Recognition of ketosteroid isomerase by a helical minibinder

A phenylalanine at the end of a helix is the landmark of this site on ketosteroid isomerase from Sphingobacteriaceae. A proline-bearing loop follows it, and nearby strands present both nonpolar and charged side chains.

Target sequence: MKNAMILHKANEFVKKGNYESFLAYCTQDTKWVFVGERILEGRDKVREYMKEFYLEPPVFTVEKTIEDGSYVTVTGEITLKAANGTYNHYDYCDVWRFENGKIAELKAFVIEKKS

Starting binder, 94 residues: SGMSIAEILQELQRLDRVEQRLERALRRAEAKKAQGENMAYEIMMLQMNLQRVRERMRALRAEGRRAIAESGGSNSFLARMLMALIRAVDAREQ

Structure prediction before any mutation:
């Protein structure tokens, strides 16, 4: 089974708000790195983060998914209206690393682009 | 495929509460960013979620107005509650 298909299945649980089933797709020592922001070490820290910020299940617009070996890279562009009426433009790149069919790491990049 | 007036009211009430929670979380993240903390991923995610919730609420309000019209008017208790909520959200959106 390709890791991209496993990631898709895991993310379907996130869309449904079933974060415990998503976490079951993660290794116990999974690590989420928000590059330039913070590092979440272990499944419990990831659970705490999801409880704080996944108040409504997120649905990202995906433009590309690339799989090579143990890595699945997901990219997209997002344009969002800010509270002040201007528009925020983002590129994001999530690099997922798998070990034995489970999510061992997320390395997440986000760049706000000038309009 | 159409939702009943009761179902629309229930879902719109739920999303109204979620919108308020997301707005508070976004304000907190923006405040941390103003204090020098990097919150870029969280702000992007909260803004994206908030936009999606608002889009769904707009669709529910449109569906609610149609359902009330199809029920022969707005005299029922649930129809009056739904119309009041629609108007309150419309006013806030502006």

The binder lays its second helix across the site, touching that phenylalanine, target F53, while its first helix and connecting loop add further contacts. All structures and binding outcomes here are computed predictions, not laboratory measurements. Each round begins from the running best, and only improvements are carried forward.

1. The N38Y replacement seems to hurt predicted binding. In the binder's loop, N38 rests against target G36 and E37 and hydrogen-bonds to the G36 backbone. The variant cannot be placed reliably, so crowding by the larger ring is only a possibility.

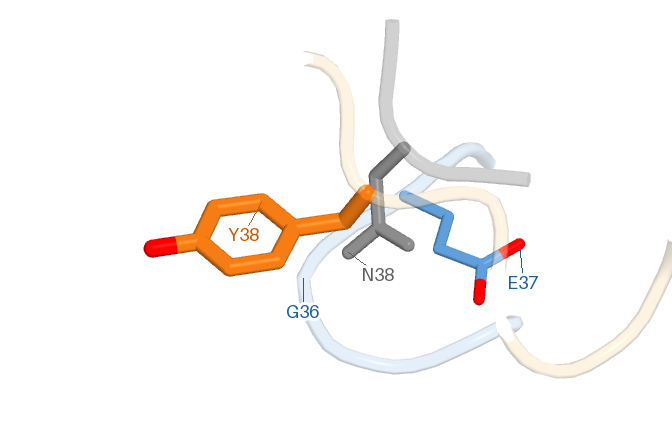
N38Y beside target G36 and E37, with the old side chain gray, the new one orange and target residues blue. These views use one predicted model apiece and draw its polar contacts as dashes; the text goes by what most predictions agree on, which may be fewer bonds.

2. My guess from the modelling is that V18N+Y41I+N49V+R52Y greatly weakens binding. On helix 2, binder Y41 lies against target F34, F60, A108 and V110, while binder N49 and R52 hydrogen-bond to the backbone of target E56 and P57. Losing the ring and these bonds could be costly, but the variant's placement is uncertain and no single replacement can be blamed.

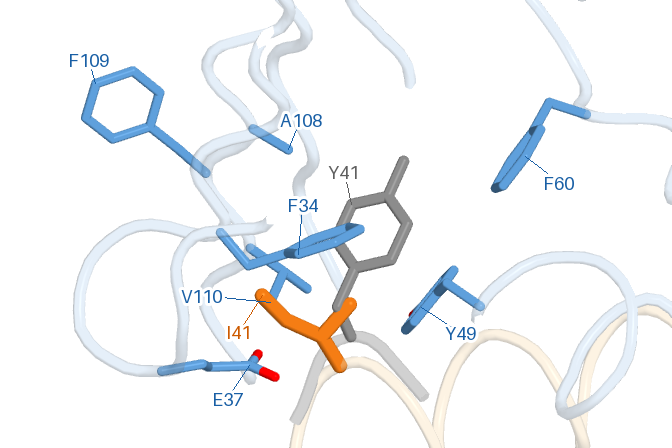
Y41I, laid onto the earlier design's pose, among target F34, F60, A108 and V110.

3. For R52I, the prediction is weaker binding than the running best. Isoleucine touches target V59 but cannot reproduce arginine's hydrogen bond to the target P57 backbone. Nonpolar contact appears a poor substitute here.

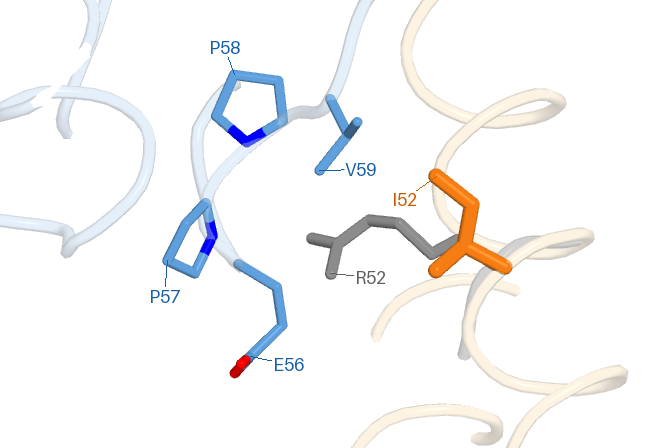
R52I beside target E56, P57, P58 and V59.

4. The R52K replacement also seems to hurt modelled binding. Lysine keeps the charge yet only grazes target E56 and P57, and binder Y41 loses contact with target F60 and D94. Arginine's reach and bonding geometry probably matter more than its charge.

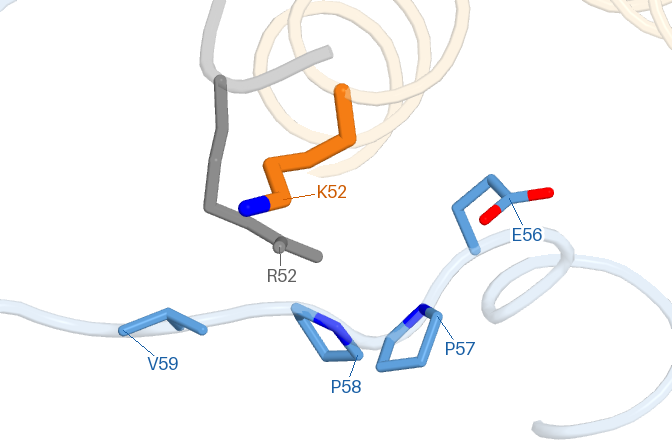
R52K beside target E56, P57, P58 and V59.

5. I expect Q47H to weaken binding. On helix 2, glutamine leans on target L80 and hydrogen-bonds to target N88 and Y90. A stiffer imidazole may not reach both partners, though no dependable structure shows this.

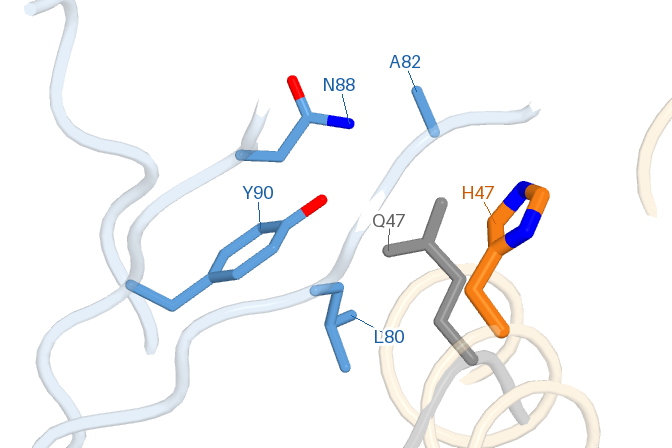
Q47H near target L80, A82, N88 and Y90.

6. For R14Y+V18H+K32Y+M45L, computed binding falls below the running best. Binder H18 adds hydrogen bonds to target L55 and E56, and binder L45 trades target Y49 for P58 and F60. However, the salt bridges from binder R14 to target E56 and from binder K33 to target E112 disappear. These losses may outweigh the gains, but the replacements cannot be judged separately.

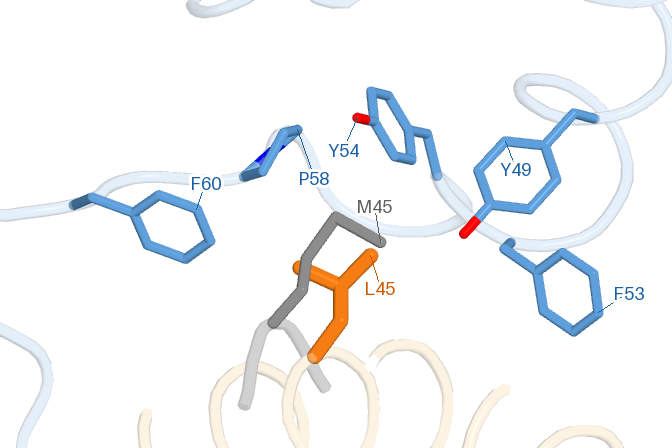
M45L among target Y49, F53, Y54, P58 and F60.

7. The N38A replacement seems to do little to predicted binding. Alanine gives up the hydrogen bond to target G36 but still touches target E37 and bonds through its backbone to target R38. The amide thus looks dispensable, suggesting that tyrosine's problem in round 1 is bulk. The running best keeps N38.

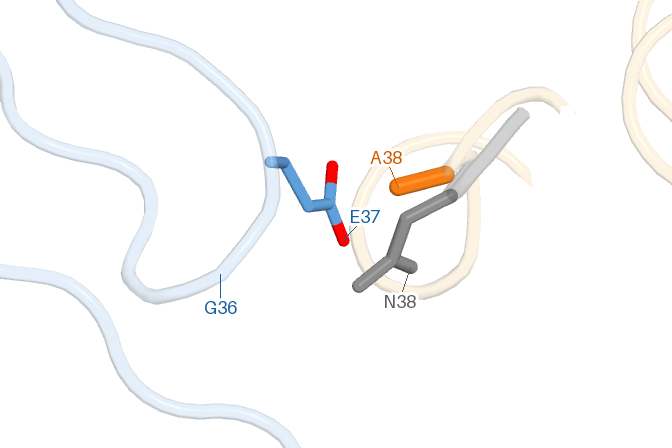
N38A beside target G36 and E37.

8. My reading of the prediction is that A25F weakens binding. This helix 1 alanine only brushes target L55. There may be no room for a phenyl ring, but the variant has no reliable placement to confirm it.

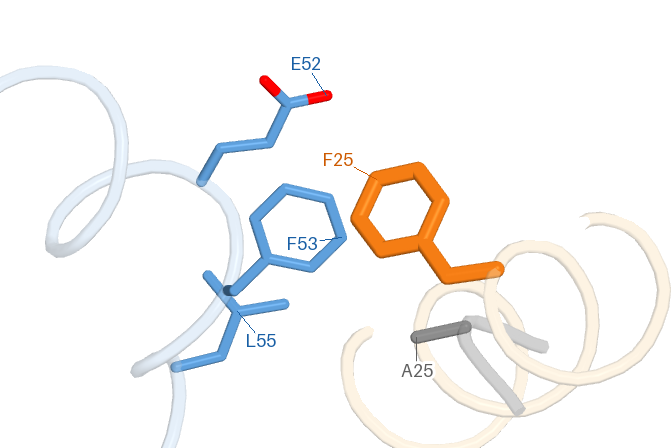
A25F near target E52, F53 and L55.

9. For A40P, the prediction is improved binding, and the replacement is kept. At the start of helix 2, proline exchanges a backbone hydrogen bond to target E37 for contact with target V110. The binder's loop loses its bonds to target R38, while helix 1 gains contacts with target L55 and A83. Proline often suits a helix's first turn and may settle the binder into a better position.

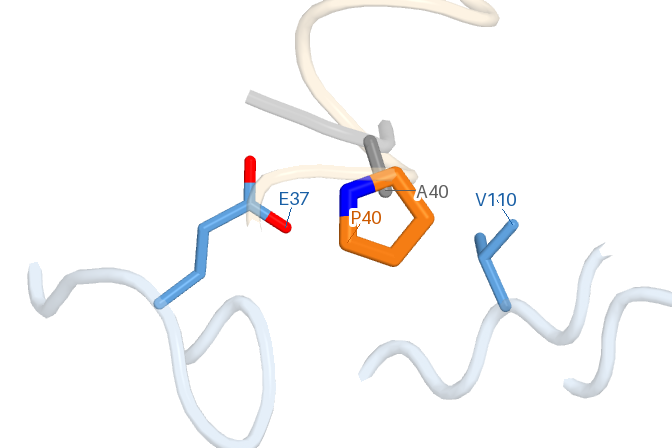
A40P beside target E37 and V110.

10. The M45F replacement seems to hurt computed binding. On helix 2, phenylalanine touches the same target residues as methionine now does: Y54, P58 and F60. Binder Q51 gains target L80 and K81, but binder L26 and E30 lose target A83. In this setting the ring may shift the binder without finding a new partner itself.

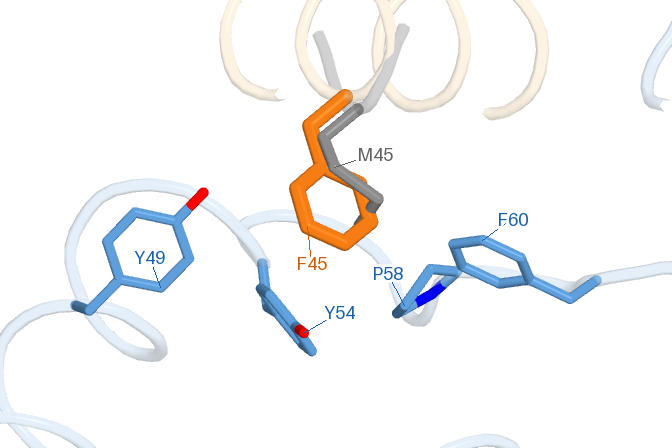
M45F among target Y49, Y54, P58 and F60.

11. I expect R27K+E30Q+Y41W+M48Q to weaken binding severely. Tryptophan preserves tyrosine's contacts and adds a hydrogen bond to target Y49, but binder positions 27 and 30 leave target A83. Binder Q48 bonds to the target V59 backbone while giving up methionine's packing against target P58, V59 and F60. A polar amide in this oily patch is a plausible cause, though it is not tested alone.

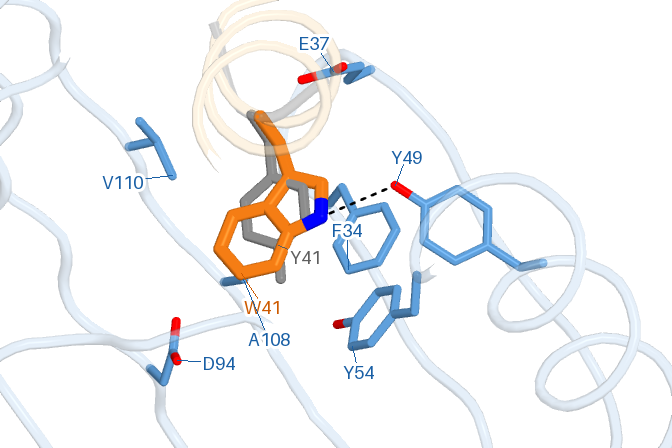
Y41W among target F34, E37, Y49, A108 and V110.

12. For R21W+M39Y+Y41R+N49Q, modelled binding improves, and the whole set joins the running best. On helix 1, W21 extends its position's contact from target L55 to F53, while Y39 in the binder's loop stays against target E37. Binder R41 loses target A108, retains F34 and V110, and hydrogen-bonds to target Y49. The longer binder Q49 reaches the backbone of target L55 as well as F53. Fuller coverage around F53 may explain the gain, but the credit belongs to the group.

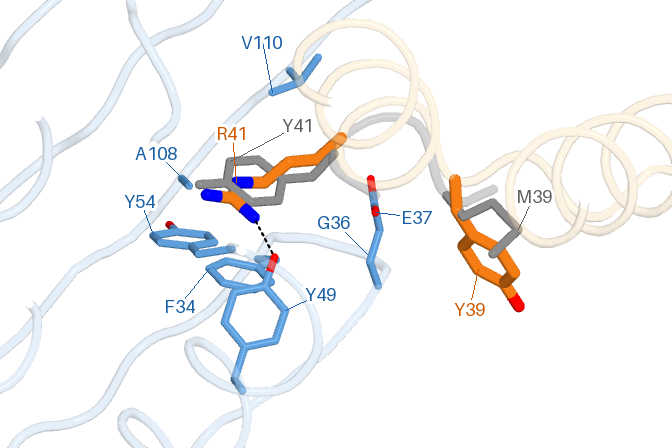
Y41R and M39Y near target F34, E37, Y49 and V110.

13. The M44Y replacement seems to leave predicted binding about level and is not retained. On helix 2, tyrosine keeps methionine's contacts with target F60, I78, Y90 and V110 and adds L80. Elsewhere, contact with target A83 returns while binder W21 loses target F53. The patch apparently accepts either large side chain.

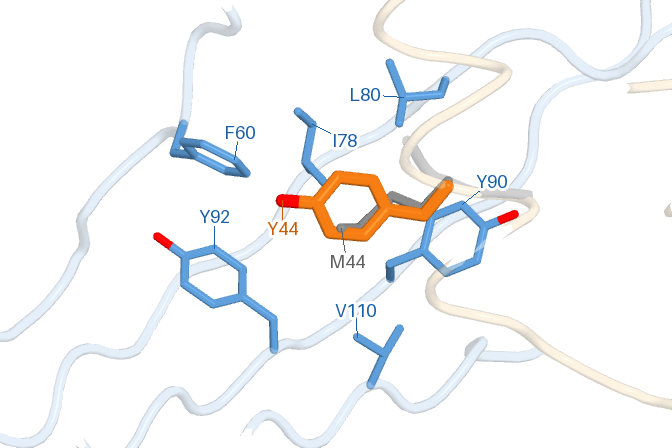
M44Y among target F60, I78, L80, Y90 and V110.

14. My guess from the modelling is that M45F, made on the present running best, strengthens binding, and it is carried forward. The ring now reaches target F53 in addition to Y54, P58 and F60, and binder L46 also meets F53. Neither gain appears in round 10, so the round 12 replacements probably position the helix to accept the ring.

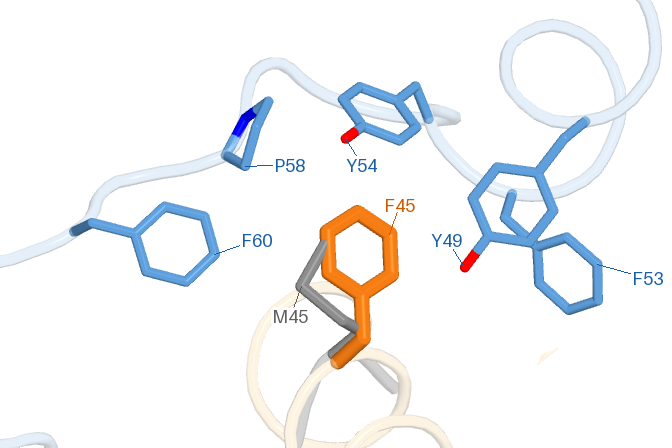
M45F among target Y49, F53, Y54, P58 and F60.

15. For L22Y, the prediction is stronger binding, giving a new running best. On helix 1, leucine simply rests against target L55. Tyrosine touches both F53 and L55 and hydrogen-bonds to the target backbone at F53, L55 and E56, while binder E42 gains a salt bridge to target R38. A ring tipped with a hydroxyl seems well matched to nonpolar side chains beside accessible backbone.

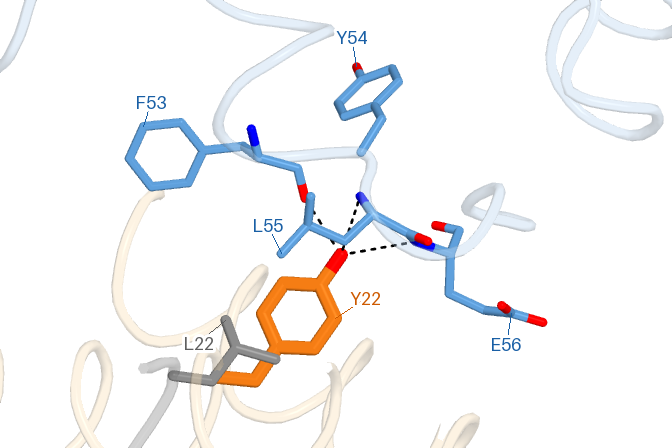
L22Y beside target F53, Y54, L55 and E56.

16. The R41Y reversal seems to make little difference to computed binding, so arginine stays. Tyrosine regains target A108 and loses the hydrogen bond to target Y49. Both residues cover target F34 and V110 and bond through their backbone to target E37, which may be what this position mainly needs.

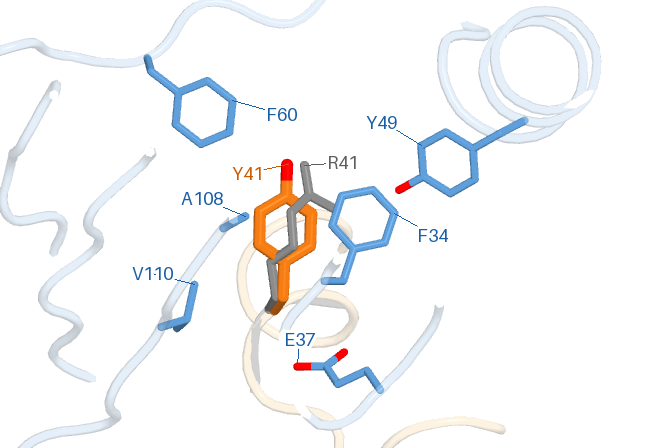
R41Y among target F34, E37, Y49, A108 and V110.

17. I expect Y22L+P40T+R41H+E42S to weaken binding. The binder loses Y22's bonds to the target backbone, R41's bond to target Y49 and E42's salt bridge to target R38. In return, binder T40 lies against target Y90 and V110, and binder S42 adds a bond to target E37. Undoing round 15 probably contributes, although the shares cannot be separated.

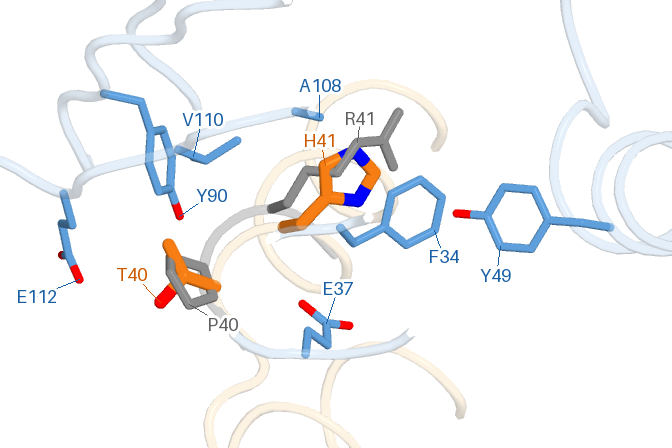
R41H and P40T near target F34, E37, Y49, Y90 and V110.

The overall best is the round 15 design, R21W+L22Y+M39Y+A40P+Y41R+M45F+N49Q. It is predicted to bind far better than the start, with a confidently modelled interface.

Final sequence: SGMSIAEILQELQRLDRVEQWYERALRRAEAKKAQGENYPREIMFLQMQLQRVRERMRALRAEGRRAIAESGGSNSFLARMLMALIRAVDAREQ

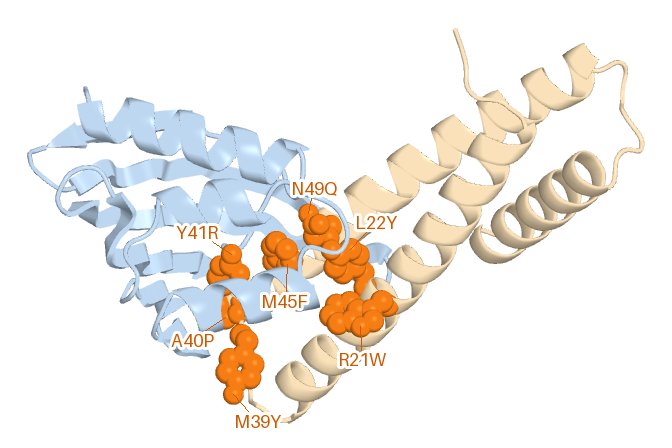
The final complex, with the target pale blue, the binder pale orange and side chains that differ from the start as orange spheres.

The predictions favor a binder that surrounds target F53 and its neighbors with aromatic rings, here from binder W21, Y22 and F45, although F45 helps only once the round 12 set is present. They also favor hydrogen bonds to the target backbone between F53 and P57, supplied by binder R14, Y22, Q49 and R52.

Toward the target's strands, the favored binder has proline at 40, arginine or tyrosine at 41, methionine or tyrosine at 44, and glutamine at 47 to bridge target N88 and Y90. Its nonpolar M48 covers target F60, I78 and L80, and salt bridges to target R38, E56 and E112 complete the interface.

The predictions argue against bulky rings at binder positions 25 and 38, histidine at 47, and isoleucine or lysine at 52. Less certainly, since the evidence comes from combined replacements, they discourage a polar residue at 48 and the removal of those salt bridges.